The target was the secretion system C-terminal sorting domain-containing protein from Bacteria candidate phyla, possibly just one domain of it.

Target sequence: MLVPVGREIVLMFNEASPSLTLRVYDPSGRQVDELHVPQTGGTVSWGEGYGAGVYFIRIEGDASATTQKVILIH

Starting nanobody, numbered sequentially along the chain: QVKLEESGGGLVQAGGSLRLSCAASGSVDSLFAVGWFRQAPGKEREFVADIRLLGGRTYYADSVKGRFTIYRDNYKNTVYLQMNSLKPEDTAVYYCNAKATRPGEEYWGQGTQVTVSS

Predicted starting complex, target first:
């Protein structure tokens, strides 16, 4: 999977997923944001107000979680 | 440790307004978000609104969008919920919630009652 890079990070989710929680972490492991995606899915945008750098988005579903590295630029 | 103290609840007529305050003290530098949940009798606690302390971005439940405004004062230790156009279905105990940068760590206030009469 490509590493998303941009002034704003855009993620897309299928409607078949259960509702999801996205937890955003900096490289030191601190949680800096939390977002909720409804069961219908859709597009989530992230990054406004955050400094440029590497972040990790943990995507938490009903029984599983995956982590996506993203790069925020100015 | 963070301590949250809510105030501003009360009884109000439908169509009226209230402003809730949540004053945070203690290790407040560890927080990334402060907001409000509410719980009506016999119902699950539900999200109302919150504000991200970095950048000031706000989020609202659909049921309160356009009527409620969350904001932070210039002193940064107090978060307000301005509730306009109140309806009887807004009747609930409102709880301040703060989320810390340490994963899974969050704090709750004791709650403040809001009652909207018709």
């Amino acid at each position: 999977m490509l590493v998303p890079v941009g002034r704003e990070i855009v993620l897309m989710f299928n409607e078949a997923s259960p509702s999801l929680t996205l937890r955003v972490y900096d490289p030191s492991g601190r949680q800096v944001d939390e977002l909720h995606v409804p069961q219908t899915g859709g597009t989530v945008s992230w990054g406004e107000g955050y400094g440029a750098g590497v972040y990790f988005i943990r995507i938490e579903g009903d029984a599983s979680a995956t982590t996506q590295k993203v790069i925020l630029i100015h | 440790q963070v301590k949250l103290e809510e105030s501003g609840g009360g009884l109000v007529q439908a169509g009226g307004s209230l402003r809730l305050s949540c004053a945070a003290s203690g290790s407040v530098d560890s927080l990334f978000a402060v907001g409000w949940f509410r719980q009506a009798p016999g119902k699950e606690r539900e999200f109302v609104a919150d504000i991200r302390l970095l950048g000031g971005r706000t989020y609202y439940a659909d049921s309160v969008k356009g009527r409620f405004t969350i904001y932070r004062d210039n002193y940064k230790n107090t978060v307000y919920l301005q509730m306009n156009s109140l309806k009887p279905e807004d009747t609930a105990v409102y709880y301040c919630n703060a989320k810390a940068t340490r994963p899974g760590e969050e704090y709750w206030g004791q709650g403040t009652q809001v009652t909207v009469s018709s």

Every structure here was computed, and every verdict on binding is a prediction drawn from a modeled interface, not a measurement.

## Mutant 1: Leu54Phe

I'd call Leu54Phe a big winner for predicted binding. The starting nanobody could not be placed reliably on the target, but with phenylalanine at this CDR2 position, the ring rested against target Val32 and Tyr50. A broad aromatic face probably covered that hydrophobic patch better than branched leucine could. This mutant became the working design.

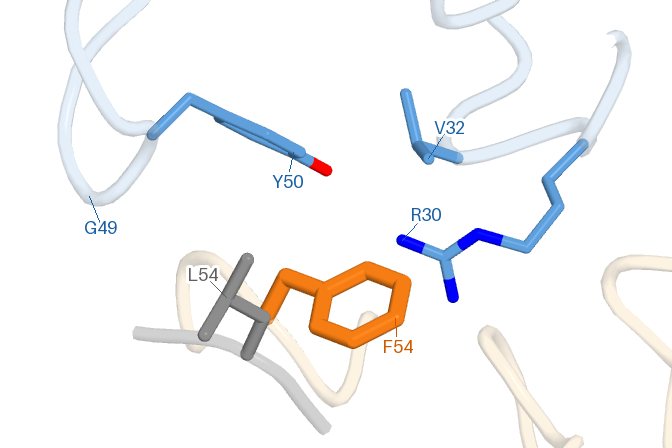
Leu54Phe near target Arg30, Val32, Gly49 and Tyr50, with the old side chain gray, the new one orange and target residues blue. In every panel, a dashed line is a polar contact in that particular model; only those that persist from model to model count as bonds in the text.

## Mutant 2: Leu31Ile

With Leu31Ile, predicted binding fell sharply. Neither side chain at this CDR1 position kept up a contact with the target, so the contacts did not explain the loss. Isoleucine branches closer to the backbone and may have disturbed the loop. Leucine stayed.

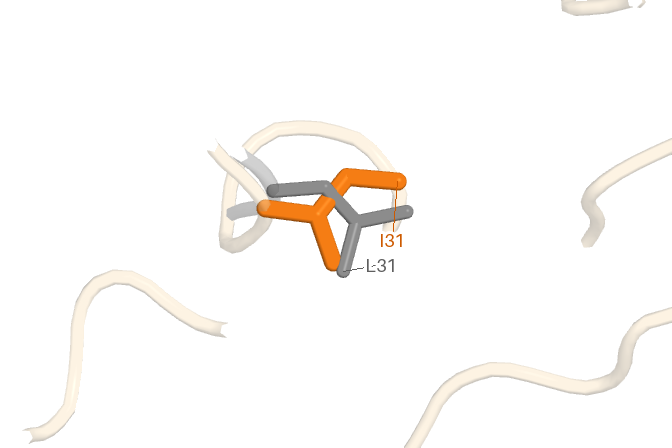
Leu31Ile, with no target residue close enough to draw.

## Mutant 3: Gly55Ser

For this binder, Gly55Ser helped predicted binding. The CDR2 glycine had only grazed target Glu48, Gly49 and Tyr50, whereas serine settled against Tyr50. That closer fit apparently outweighed the loss of a hydrogen bond from binder Arg57 to the backbone of target Ser45. Ser55 joined Phe54 in the working design.

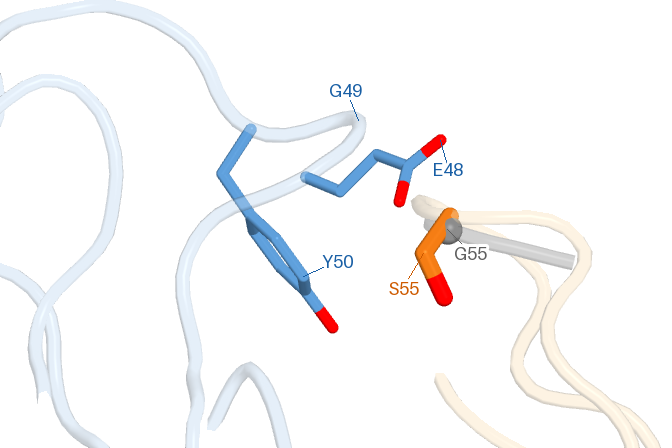
Gly55Ser beside target Glu48, Gly49 and Tyr50.

## Mutant 4: Tyr59Met

With Tyr59Met, the binder was predicted to hold the target much less firmly. The CDR2 tyrosine had just brushed target Leu35, and methionine made no lasting contact. The salt bridge between binder Lys99 and target Glu34 also disappeared, suggesting that the ring helped seat the binder beyond its own light contact. Tyrosine was retained.

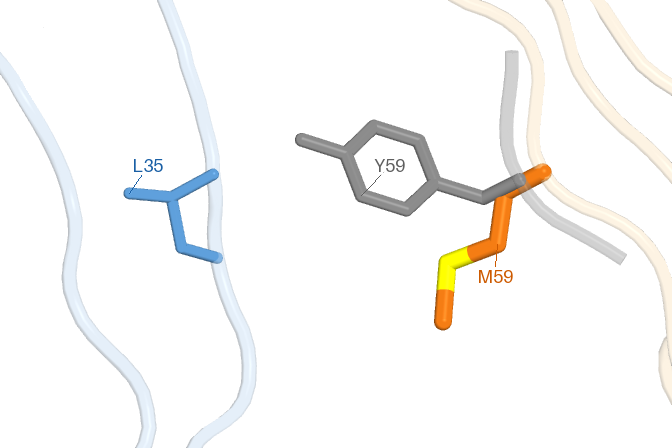
Tyr59Met near target Leu35.

## Mutant 5: Phe32Asn

Then came Phe32Asn, which badly hurt predicted binding. In the working design, this CDR1 phenylalanine lay along target Gln31, Val32, Asp33 and Glu34. With asparagine, the complex had no dependable arrangement. A short polar amide presumably could not replace the ring's broad cover of that stretch, and the mutation was dropped.

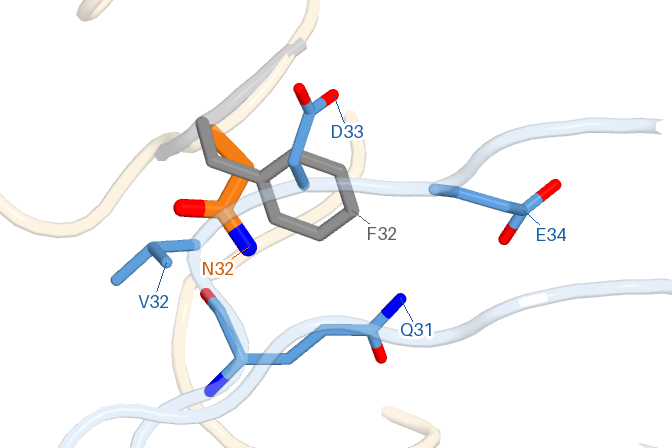
Phe32Asn laid onto the earlier design's pose, with target Gln31, Val32, Asp33 and Glu34.

## Mutant 6: Ser55Lys

The Ser55Lys mutant was predicted to bind far worse. Serine had sat against target Tyr50, but with lysine the binder's placement became uncertain. Target Glu48 was nearby, yet the positive charge brought no evident benefit, perhaps because the long side chain was hard to accommodate. Serine stayed.

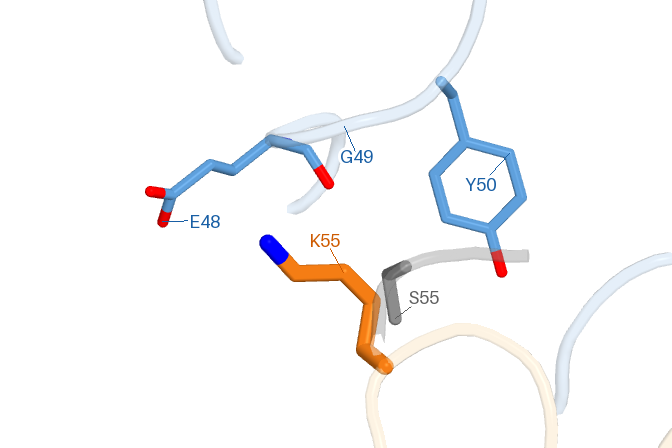
Ser55Lys beside target Glu48, Gly49 and Tyr50.

## Mutant 7: Ser55Trp

I'd count Ser55Trp a heavy loser for predicted binding. Tryptophan leaned on target Glu48 and gave up serine's contact with Tyr50. The bulky indole probably could not fit where serine had, and lying against an acidic residue seemed a poor exchange. The working design was unchanged.

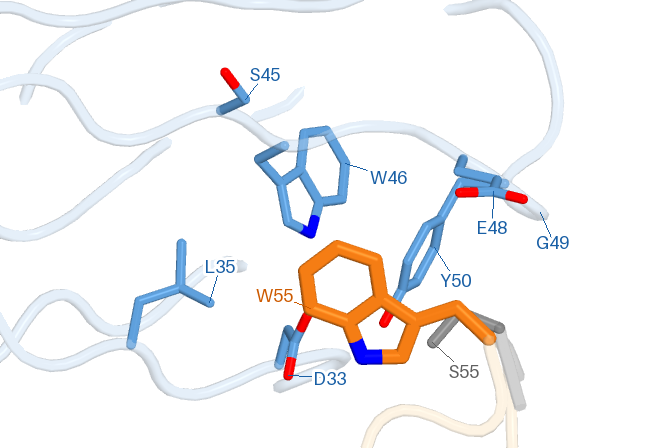
Ser55Trp among target Asp33, Leu35, Ser45, Trp46, Glu48, Gly49 and Tyr50.

## Mutant 8: Arg52Asp

Predicted binding went down steeply with Arg52Asp. The CDR2 arginine had formed a salt bridge with target Asp33 and a hydrogen bond to the backbone of target Glu34. The aspartate mutant found no convincing position on the target. It likely both removed those bonds and set a negative charge against an acidic strand, so arginine was kept.

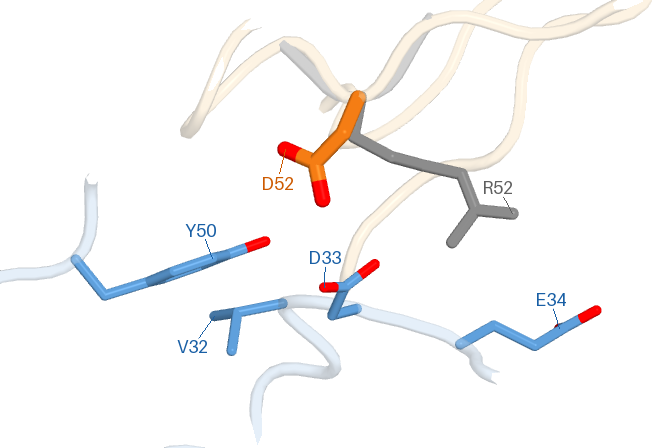
Arg52Asp laid onto the earlier design's pose, with target Val32, Asp33, Glu34 and Tyr50.

## Mutant 9: Ser55Tyr

Ser55Tyr strongly hindered this binder's predicted binding. Like serine, tyrosine touched target Tyr50, and it also lay against target Gly49 and hydrogen-bonded to that residue's backbone. Binder Lys99 gained packing against target Glu34 as well. These gains did not explain the outcome, though fitting a large ring here may have carried a cost. Serine remained.

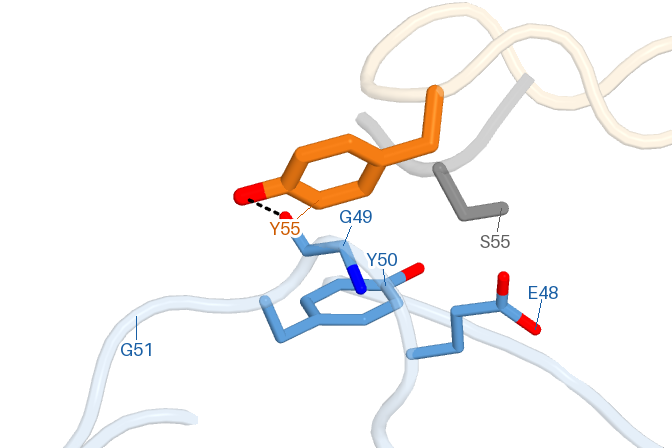
Ser55Tyr beside target Glu48, Gly49, Tyr50 and Gly51.

## Mutant 10: Thr101Asp

Carrying Thr101Asp, the modeled binder held the target far more loosely. The CDR3 threonine had nestled against target Arg30 and Gln31, with a backbone-to-backbone hydrogen bond to Gln31. Aspartate kept that bond and the Arg30 contact but lost the packing against Gln31, and no salt bridge with Arg30 appeared. Threonine's compact, branched shape seemed to matter more than a complementary charge, and it was retained.

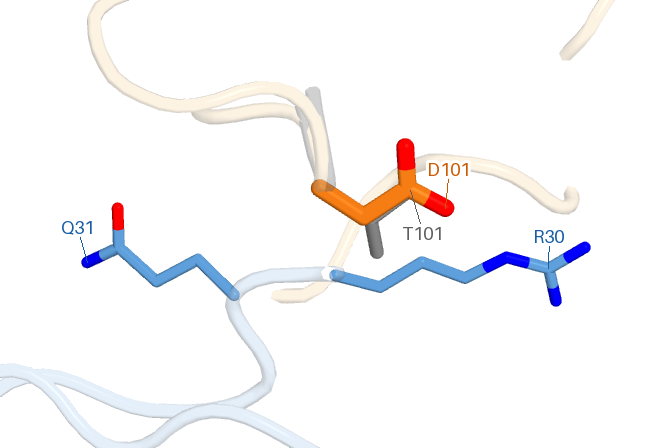
Thr101Asp beside target Arg30 and Gln31.

## Mutant 11: Val34Leu

Next was Val34Leu, which left predicted binding about where it was. Neither valine nor leucine at this CDR1 position engaged the target consistently, and the slightly larger hydrophobic side chain was apparently tolerated. With nothing gained, the working design kept valine.

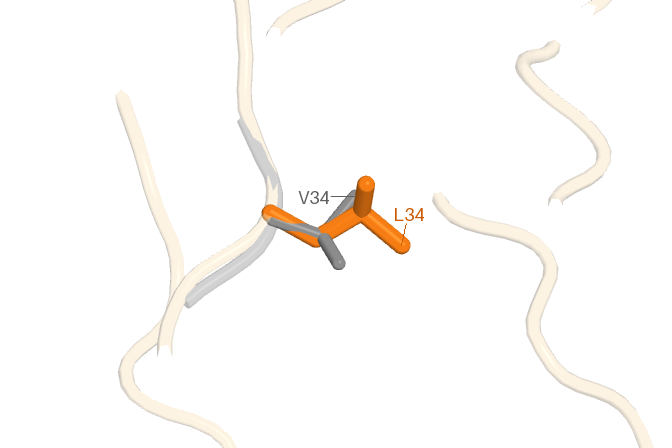
Val34Leu, with no target residue near enough to be shown.

## Mutant 12: Phe32Val

The Phe32Val mutant was expected to bind much worse. Phenylalanine had spanned target Gln31 through Glu34, and with valine the binder no longer docked convincingly. Taken with the asparagine result, this suggested that hydrophobicity alone was insufficient and that the ring's reach and flat shape mattered. Phenylalanine stayed.

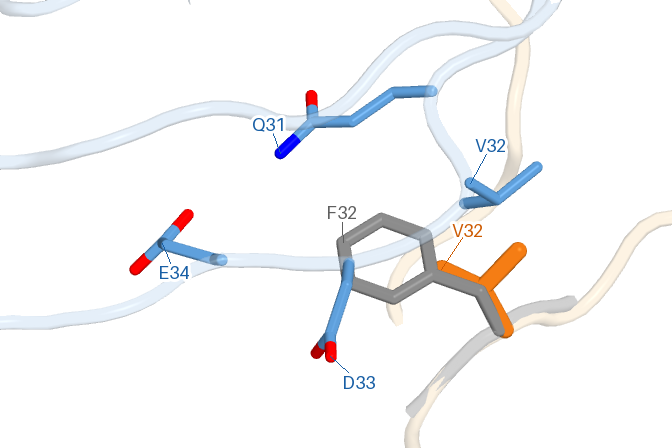
Phe32Val laid onto the earlier design's pose, with target Gln31, Val32, Asp33 and Glu34.

## Mutant 13: Phe54Lys

I'd call Phe54Lys a major loser for modeled binding. Lysine still lay against target Tyr50 but lost the ring's contact with target Val32. Across in CDR3, binder Thr101 lost its packing against target Gln31, and binder Pro103 came away from target Tyr25.

In return, binder Arg52 drew against target Asp33 and Glu34, and binder Arg57 regained its hydrogen bond to the backbone of target Ser45, but these did not compensate. I inferred that the ring, by bridging the hydrophobic patch, also helped keep CDR3 seated. Phenylalanine was kept.

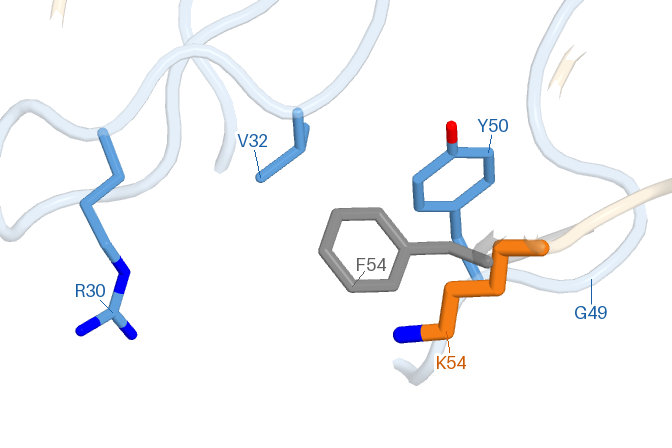
Phe54Lys near target Arg30, Val32, Gly49 and Tyr50.

## Mutant 14: Arg52Asn

With Arg52Asn, predicted binding went down. Arginine's salt bridge to target Asp33 and its bond to the Glu34 backbone gave way to hydrogen bonds from asparagine to target Asp33, Tyr50 and the Val32 backbone. Binder Arg57 took over the salt bridge with Asp33. That rearrangement, and the lack of charge repulsion, may explain why the loss was milder than with aspartate. Arginine still did better and stayed.

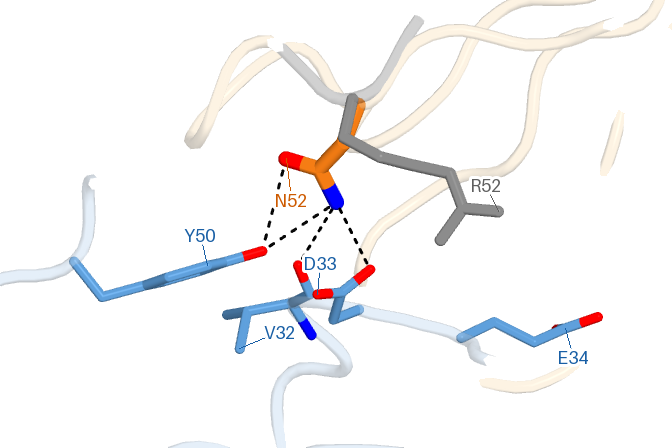
Arg52Asn beside target Val32, Asp33, Glu34 and Tyr50.

## Mutant 15: Ser55Asp

For this binder, Ser55Asp greatly hindered predicted binding. Where serine had rested on target Tyr50, aspartate left the complex without a trustworthy model. Repulsion from target Glu48 was plausible, but lysine, tryptophan and tyrosine had also fared badly, so the simplest reading was a preference for something small and uncharged. Serine was retained.

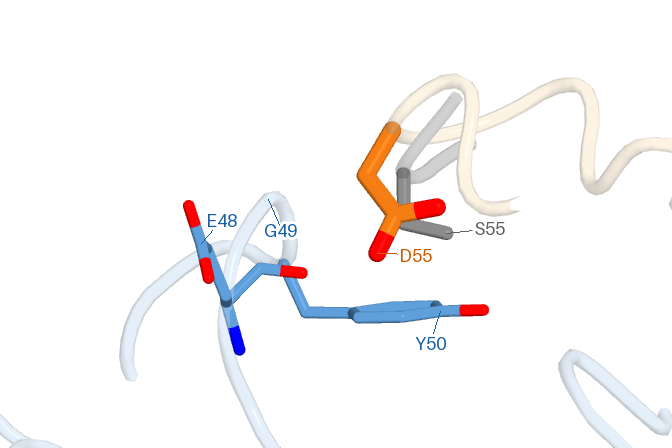
Ser55Asp laid onto the earlier design's pose, with target Glu48, Gly49 and Tyr50.

## Mutant 16: Thr101Arg

With Thr101Arg, the binder's predicted hold on the target was far weaker. Threonine had fitted against target Arg30 and Gln31 and shared a backbone hydrogen bond with the latter, while the arginine mutant could not be positioned with any certainty. Its length and its like charge beside target Arg30 could both have contributed. Since aspartate had also done poorly, a compact neutral residue seemed best suited, and threonine stayed.

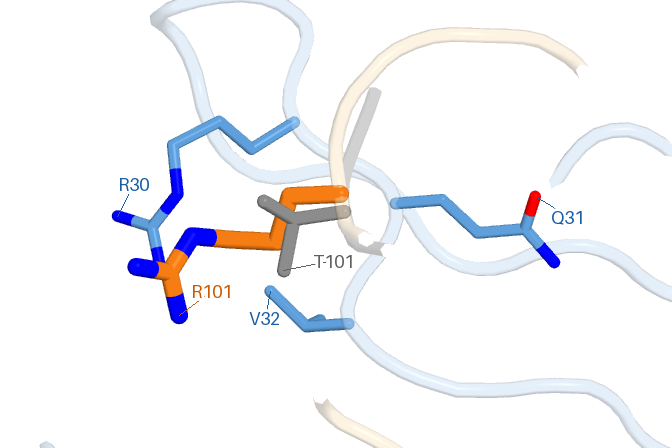
Thr101Arg laid onto the earlier design's pose, with target Arg30, Gln31 and Val32.

## Mutant 17: Phe32Ser

Phe32Ser hurt predicted binding severely. The ring's contacts along target Gln31 through Glu34 were gone, and the binder adopted a different pose, with serine hydrogen-bonded to target Tyr50. That bond belonged to another arrangement and did not rescue the interface. As with asparagine and valine, losing the large ring was the likely cause, and the mutation was discarded.

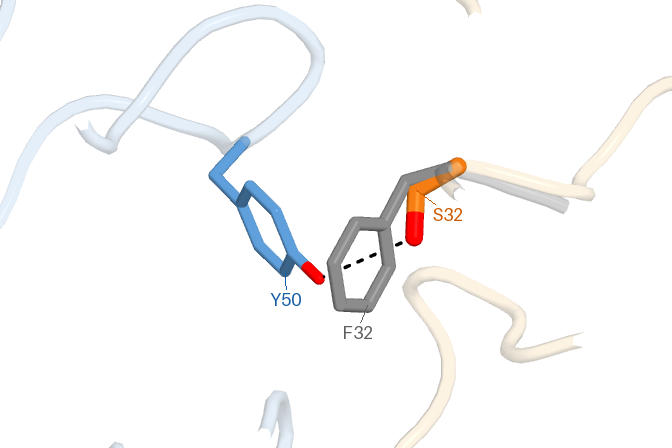
Phe32Ser with the old binder laid onto the new pose, showing target Tyr50.

## What the predictions favored

The best design carried Leu54Phe/Gly55Ser. It had a confidently modeled interface and was predicted to bind far better than the starting nanobody.

Final sequence: QVKLEESGGGLVQAGGSLRLSCAASGSVDSLFAVGWFRQAPGKEREFVADIRLFSGRTYYADSVKGRFTIYRDNYKNTVYLQMNSLKPEDTAVYYCNAKATRPGEEYWGQGTQVTVSS

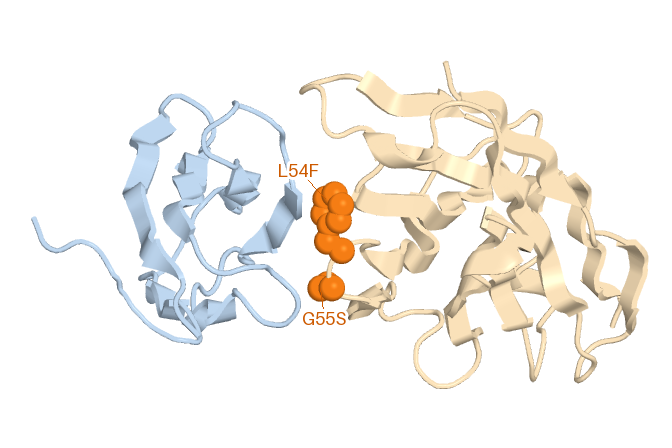
The whole final complex, with the target pale blue, the binder pale orange and the side chains that differ from the start as orange spheres.

The predictions favored aromatic rings at binder positions 32 and 54, with Phe32 lying along target Gln31 through Glu34 and Phe54 bridging target Val32 and Tyr50. Beside them, binder position 55 did best with small, neutral serine against target Tyr50.

The target's acidic strand was matched by positive charges, with binder Arg52 paired to target Asp33 and binder Lys99 to target Glu34. In CDR3, compact Thr101 suited target Arg30 and Gln31, and Pro103 rested on target Tyr25. Lys99 and Pro103 were never mutated, so their importance rested on modeled contacts alone.

The predictions argued against shrinking the ring at binder position 32, lysine at 54, bulk or charge at 55, either charge at 101, and removing or especially reversing the charge at 52. They also favored keeping binder Leu31 and Tyr59, where even modest substitutions were costly despite little or no direct contact with the target.